Engineer: The target is a sulfotransferase family protein from Cyanophyceae: MNINLPKNHFKEQSKIIALWGAPRCVTTAFEKTFSQRPDTEIFHEPFSDTYYFSKWRRSNRFGDYRDKLNHDCATVIKEIQLKAQVMPIVFVKDFPFQVLPYLDENIQEFLGSVINTFIIRHPHEVLASLYKTKQKLIEQGFDPKFTEEEFGFNSLYKMFQIVTKELRQQPIVVEANRFRQNPKKILINYCQQIEITFTPKMLTWENGRLKQWNPHEAKIHDCYHETLNNTTQINPPKEINLQIRSEHLDMVEKAVNVYNKLFAYIST

The starting minibinder is: GIEEVRQQIKQKIQKAKEIEAYMQEILRLMIQVLDAGPSEESDKLLEKLLNMYIEGFQQFSRTYYTIPFLIQVYKELLKEQ

The predicted pose of the binder on its target:
Amino acid sequence: MNINLPKNHFKEQSKIIALWGAPRCVTTAFEKTFSQRPDTEIFHEPFSDTYYFSKWRRSNRFGDYRDKLNHDCATVIKEIQLKAQVMPIVFVKDFPFQVLPYLDENIQEFLGSVINTFIIRHPHEVLASLYKTKQKLIEQGFDPKFTEEEFGFNSLYKMFQIVTKELRQQPIVVEANRFRQNPKKILINYCQQIEITFTPKMLTWENGRLKQWNPHEAKIHDCYHETLNNTTQINPPKEINLQIRSEHLDMVEKAVNVYNKLFAYIST
Amino acid sequence: GIEEVRQQIKQKIQKAKEIEAYMQEILRLMIQVLDAGPSEESDKLLEKLLNMYIEGFQQFSRTYYTIPFLIQVYKELLKEQ
Repeated sequence: MNINLPKNHFKEQSKIIALWGAPRCVTTAFEKTFSQRPDTEIFHEPFSDTYYFSKWRRSNRFGDYRDKLNHDCATVIKEIQLKAQVMPIVFVKDFPFQVLPYLDENIQEFLGSVINTFIIRHPHEVLASLYKTKQKLIEQGFDPKFTEEEFGFNSLYKMFQIVTKELRQQPIVVEANRFRQNPKKILINYCQQIEITFTPKMLTWENGRLKQWNPHEAKIHDCYHETLNNTTQINPPKEINLQIRSEHLDMVEKAVNVYNKLFAYIST
Repeated sequence: GIEEVRQQIKQKIQKAKEIEAYMQEILRLMIQVLDAGPSEESDKLLEKLLNMYIEGFQQFSRTYYTIPFLIQVYKELLKEQ
């Protein structure tokens, strides 16, 4: 049979963008800006399935969720990569502490295939936010105590070192207060550096949750996202008053070192 | 500006049409292979055509989602004039 096969000259590539942060570093508000884009699929902390709910979980503090027992990091990566086959942008917001305990060759290869970016917030502001979240966690029956691993700054720095030294990337580092003070400027620069088109539509949204969660997930997300769910835009930072509890002083000092090291890499 | 986004929309629509035509040609060829009847050659060719079609669909899908985004950008720029 003599058939002339048509040639595929199309070079349309998907971009997988990872935003790495620590809890309470304004990561979910940053994610919300990308959720306004019709060209973008969002993955909200997909590795939290592994860290909190899988057979390989490192924490029980959010209870059981049987639908996620088999969500190892490889399964999570496959789900992200499948979406990248059909979407031009896949935006992944996550925390290195949920990933790096499982680090293997497959995860290293995944990190090499994505555009890695970072957001940082001063540890005093992070801790103030965690103290405010405590009461909501208690009301919903969750363990309000977080570990130093879950505070997340040590693993954030380790991820930054992997990205810069092993993967030899020059990642964007966003500072949370600068983002909140001028979100348009920060988002224009961010989009320019990852070579995507900015839209002002990223600056505003309708009130509500990030997505429709099942009832179990909604309880967890409501504890952490109450303020964000009631906003329509990025709001400027507010002054905080913080009294650091003695059990957190050493942890915060180490985290300030991480913040200062990453601060040196901020481009805007 | 508005004119740059308008041209980007036209370029993406044209690319989507080209990918669609590629996919339509693959489907036509699959019919021709089936019409030739079963053989080792036709079975291998049908498998190759199916893989080409899947790859074409993935490319089409990525282009397709870009068009609504660019139209959203265009609408926002119109509000600013």

Analyst: Every structure and outcome here is computed, and none comes from measurement.

Engineer: What do the binder swaps Glu25→Asn in helix 1 and Glu76→Met in helix 2 do?

Analyst: Predicted stability stays about level, so the starting design remains the parent, on which the next step builds. Asn25 nearly loses contact with the target's Pro6, while Met76 still lies against target Lys201 and also reaches Pro200. A small loss and gain may cancel.

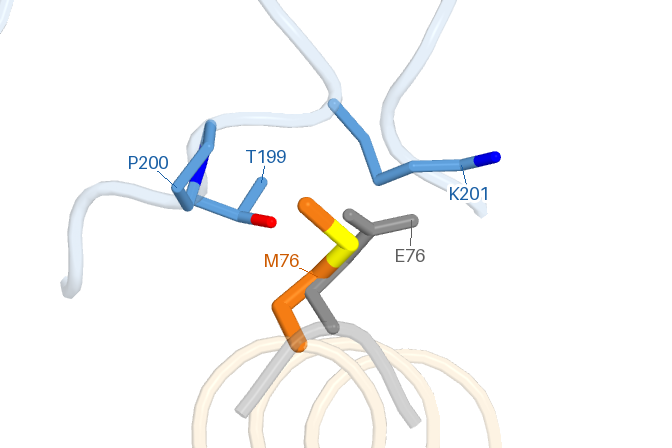
Glu76→Met near target Pro200 and Lys201, with the old side chain gray, the new one orange and target residues blue. Here and below, any dashes link polar atoms that lie close in one sampled model; the text follows the consensus of the predictions, so the two can differ.

Engineer: How about Leu49→Met and Arg62→Phe, both in helix 2?

Analyst: They are predicted to destabilize the complex greatly, leaving no reliable pose. In the parent, Leu49 touches target Leu5, and Arg62 hydrogen-bonds to the target backbone at Glu12 and Gln85. A phenyl ring cannot donate those bonds, a plausible cause.

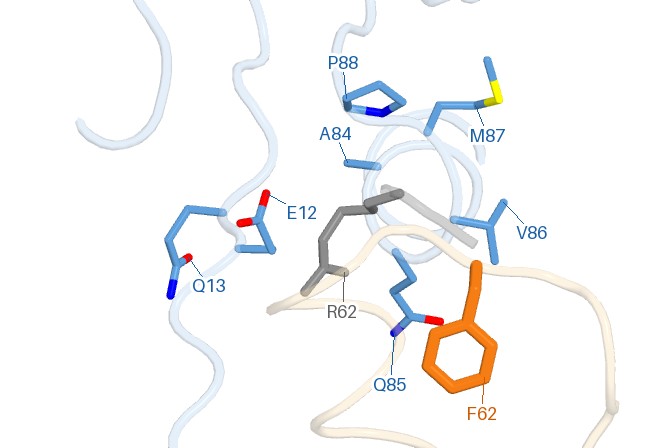
Arg62→Phe overlaid on the parent's pose, near target Glu12 and Gln85.

Engineer: And Glu18→Leu in helix 1 with Gln72→Asp in helix 2?

Analyst: This step is predicted to destabilize the complex. The parent's Glu18 rests on target Phe10, and its Gln72 on target Pro38 and Lys201. Aspartate may be too short to do likewise, but the variant's placement is uncertain.

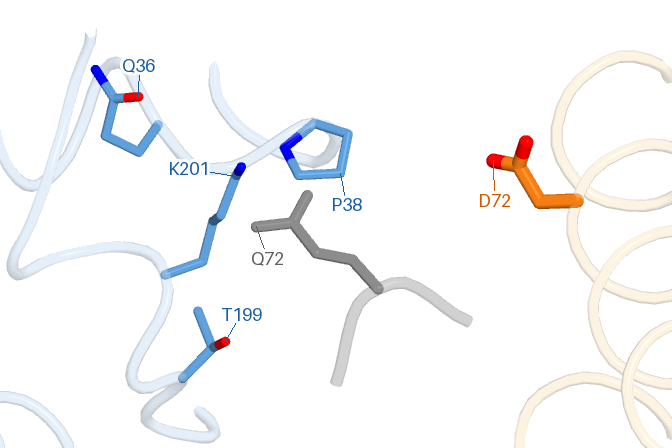
Gln72→Asp overlaid on the parent's pose, near target Pro38 and Lys201.

Engineer: What happens with Lys15→Asn and Glu18→Tyr in helix 1?

Analyst: A large destabilization is predicted. Asparagine cannot keep Lys15's salt bridge to target Glu12, and tyrosine may crowd target Phe10. Without a dependable pose, neither explanation is firm.

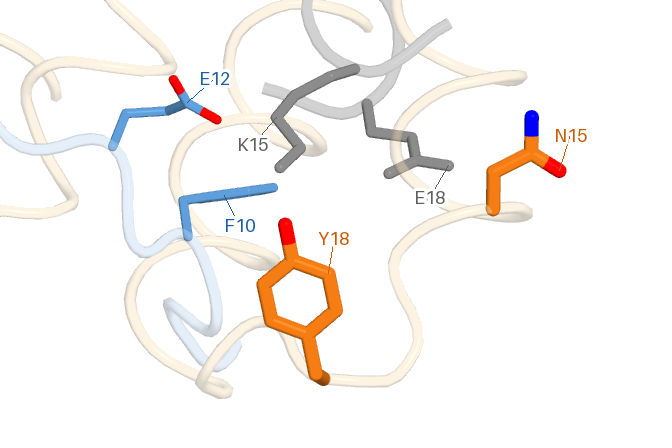
Lys15→Asn and Glu18→Tyr overlaid on the parent's pose, beside target Phe10 and Glu12.

Engineer: What about Ser61→Gln and Phe69→Asp in helix 2?

Analyst: Together they are predicted to destabilize the complex severely. Ser61 hydrogen-bonds to the backbone of target Val86, while Phe69 covers the target's Arg37, Pro38, Asp39, Thr197 and Thr199. Disturbing either site could matter, but the new contacts cannot be modelled confidently.

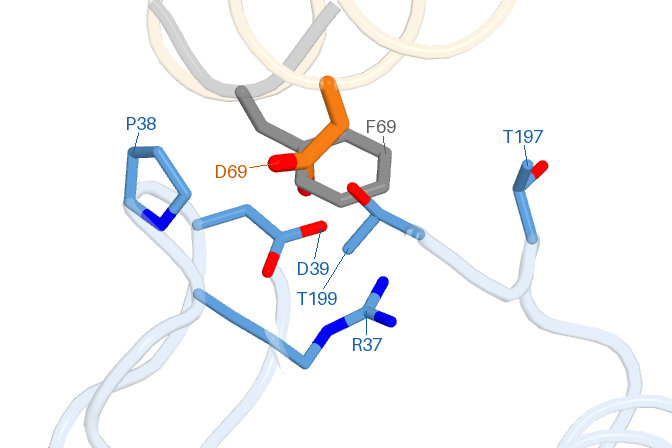
Phe69→Asp among target Arg37, Pro38 and Asp39.

Engineer: And Lys48→Ser with Phe69→Glu, on the same helix?

Analyst: The prediction is essentially unchanged, so the parent stays. Ser48 gives up lysine's contact with target Leu5. Glu69 forms a salt bridge with target Arg37, perhaps offsetting the lost ring and the nearby negative charge of target Asp39.

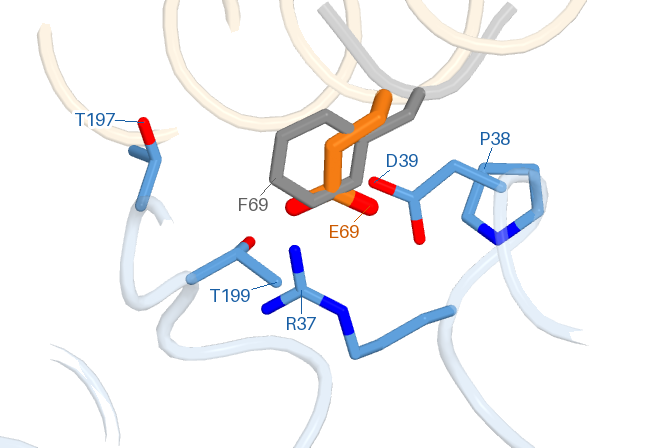
Phe69→Glu beside target Arg37, Asp39 and Thr199.

Engineer: What do Lys48→Glu and Gln72→Met do?

Analyst: They are predicted to stabilize the complex, and this variant becomes the parent. The partners stay the same: target Leu5 for Glu48, and target Pro38 and Lys201 for Met72. Methionine may suit the proline ring and lysine's hydrocarbon stem better than glutamine does, though the contacts alone don't explain the gain.

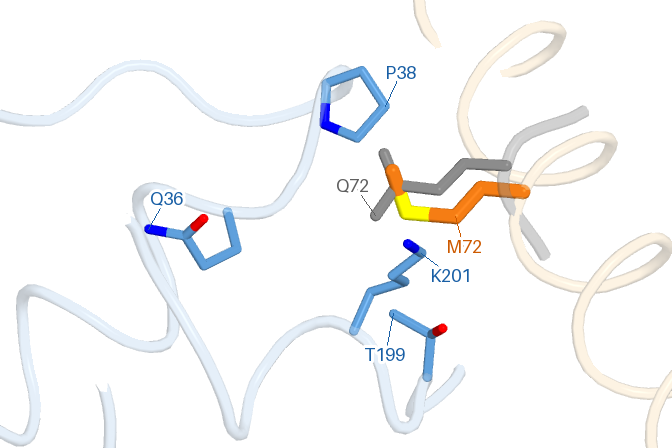
Gln72→Met near target Pro38 and Lys201.

Engineer: How does that parent take Arg62→Leu and Phe69→Leu?

Analyst: The complex is predicted to be strongly destabilized, with no trustworthy pose. Leucine lacks both Arg62's charge and its hydrogen-bond donors, and it offers the target less surface than Phe69. Both nonpolar replacements of Arg62 thus accompany large losses, although neither comes alone.

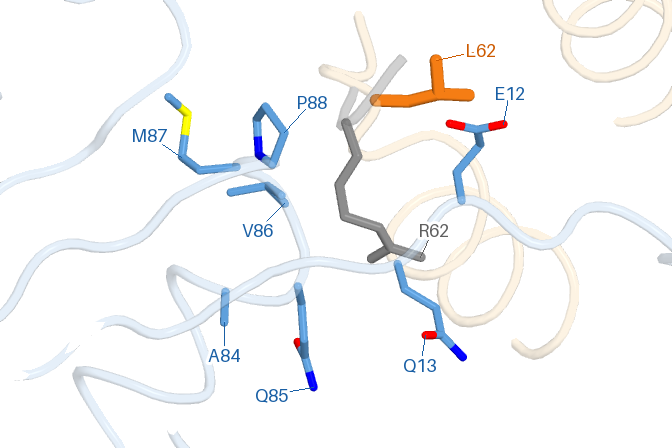
Arg62→Leu overlaid on the parent's pose, near target Glu12 and Gln85.

Engineer: What about Glu48→Asp and Pro68→Val in helix 2?

Analyst: This pair is predicted to stabilize the complex, and both swaps carry forward. Asp48 no longer steadily touches the target, while Val68 meets target Pro38 as proline did. Binder Glu55 gains a hydrogen bond to target Asn8, and binder Met72 reaches target Thr199. Proline interrupts a helix's backbone hydrogen bonding, so replacing it may steady helix 2, though its share cannot be separated.

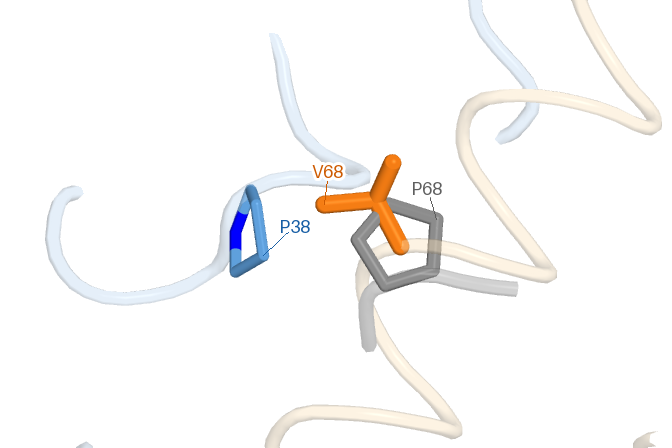
Pro68→Val beside target Pro38.

Engineer: And Met52→His with Ser61→Tyr, also in helix 2?

Analyst: Destabilization is the prediction here. Met52 lies against target Leu5 and Pro6, whereas the more polar His52 only grazes that leucine. Tyr61 still touches target Val86 but loses serine's hydrogen bond to its backbone. Either loss could contribute.

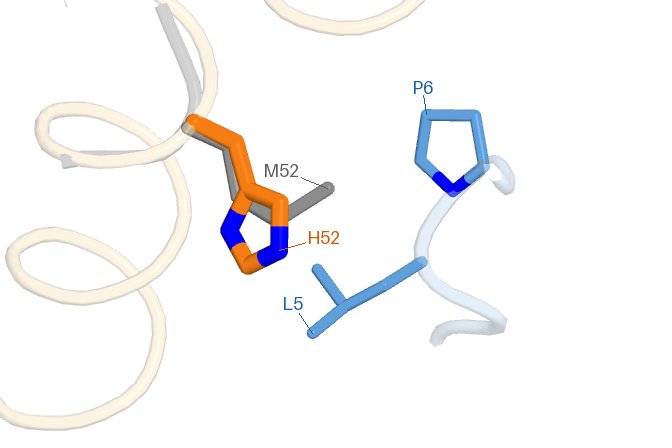
Met52→His beside target Leu5 and Pro6.

Engineer: What follows from Leu29→His in helix 1 and Phe69→Ile?

Analyst: They are predicted to destabilize the complex. His29 keeps leucine's contacts with target Ile3 and Pro6 and adds a hydrogen bond to the backbone of target Asn4. Ile69, however, no longer reaches target Thr197 or Thr199. That narrower coverage, or histidine's polarity among nonpolar neighbours, may outweigh the new bond.

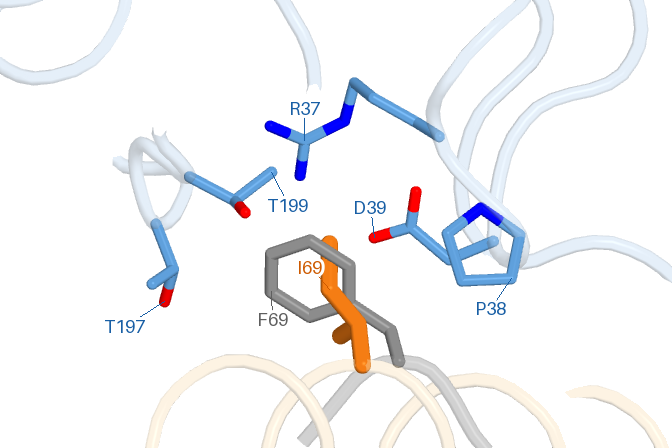
Phe69→Ile with target Pro38, Thr197 and Thr199.

Engineer: How do Ser61→Glu and Tyr65→Asn in helix 2 fare?

Analyst: The complex is predicted to be less stable than the parent's. Glu61 loses the hydrogen bond to target Val86's backbone. Asn65 makes one instead and still touches target Met87 and Pro88, but its small amide may cover that nonpolar pair less well than tyrosine's ring. Contacts also shift around target Phe10, blurring the cause.

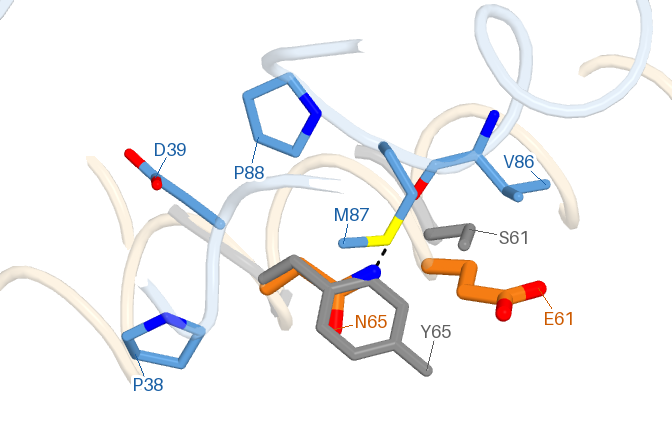
Ser61→Glu and Tyr65→Asn near target Val86, Met87 and Pro88.

Engineer: And Ala36→Leu in helix 1 with Glu55→Leu in helix 2?

Analyst: These are predicted to be roughly neutral and are not kept. Leu36 touches target Met1 just as alanine does. Leu55 loses the hydrogen bond to target Asn8, but binder Gln59 picks one up, which may compensate.

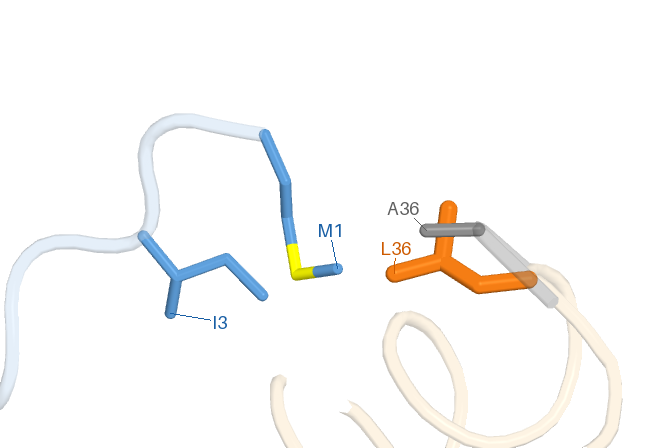
Ala36→Leu near target Met1 and Ile3.

Engineer: What about Ser42→Ile and Gln59→Met in helix 2?

Analyst: Predicted stability hardly moves, so the parent stands. Binder position 42 only brushes target Met1 with either side chain. Met59 loses glutamine's hydrogen bond to the backbone of target Phe10 but lies against both that residue and Asn8, possibly an even trade.

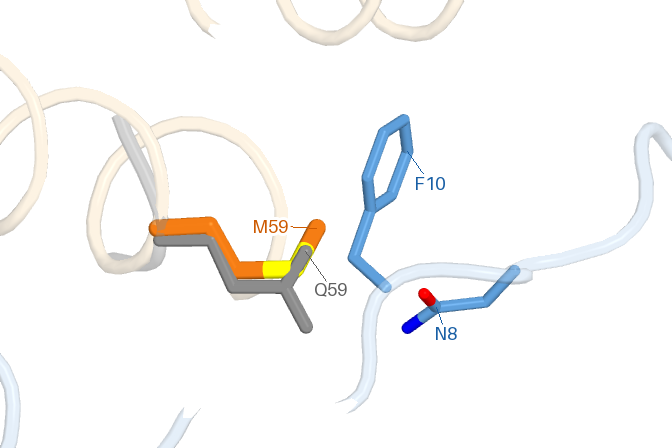
Gln59→Met beside target Asn8 and Phe10.

Engineer: And Gln58→Lys with Arg62→Lys, on the same helix?

Analyst: They are predicted neither to stabilize nor to destabilize the complex appreciably, and the parent is retained. Lys58 preserves the hydrogen bond to target Gln85. Lys62 keeps arginine's bond to the backbone of target Glu12 and exchanges the one to target Gln85 for one to Ser14. This suggests that another long, positive donor can serve here.

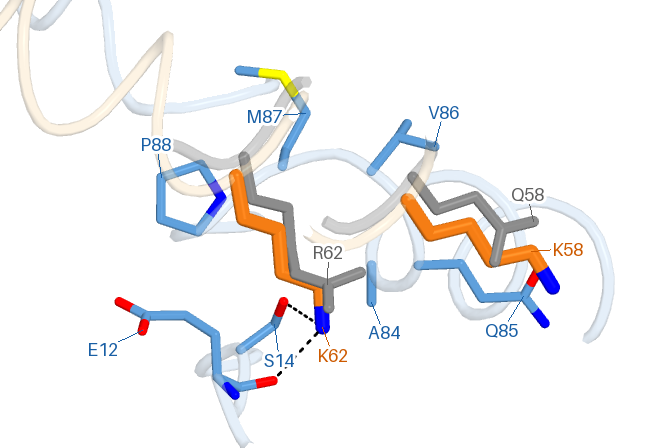
Gln58→Lys and Arg62→Lys near target Glu12, Ser14 and Gln85.

Engineer: Which design ranks highest overall?

Analyst: The one from the ninth step, which differs from the start by Lys48→Asp, Pro68→Val and Gln72→Met. Its interface is confidently modelled, and its complex is predicted to be far more stable than the starting one.

Its sequence is: GIEEVRQQIKQKIQKAKEIEAYMQEILRLMIQVLDAGPSEESDKLLEDLLNMYIEGFQQFSRTYYTIVFLIMVYKELLKEQ

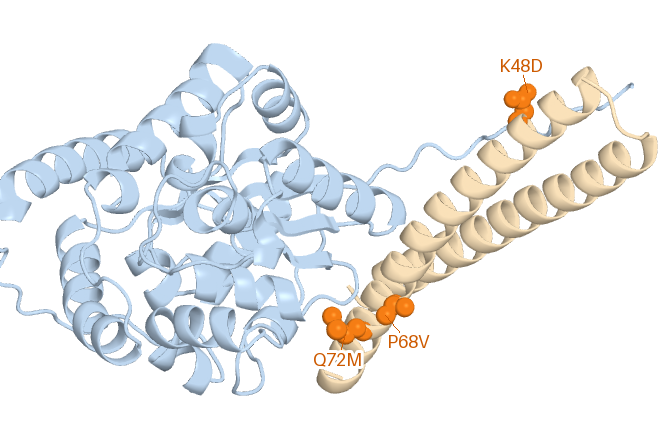
The final complex, with the target pale blue, the binder pale orange and side chains that differ from the start as orange spheres.

Engineer: What does this target want from a binder?

Analyst: Every step pairs two swaps, so preferences at single positions are inferences. The predictions favor helices lying across the target's loops, with a long, positive hydrogen-bond donor, arginine or lysine, at binder position 62. Nearby, they favor a small Ser61 bonding to target Val86's backbone and an aromatic Tyr65 over target Met87 and Pro88.

Around target Pro38, they favor the binder's nonpolar Val68, Phe69 and Met72, although glutamate at 69 appears tolerable. Along the target's N-terminal stretch, they favor binder Leu29 and Met52 against target Pro6, binder Glu18 against target Phe10, and binder Lys15 paired with target Glu12. Binder positions 36, 42, 55 and 59 look permissive, and 48 seems to need no contact.

The predictions argue against a nonpolar residue at binder position 62, larger side chains at 61, proline at 68 and histidine in place of the hydrophobic contacts at 29 and 52.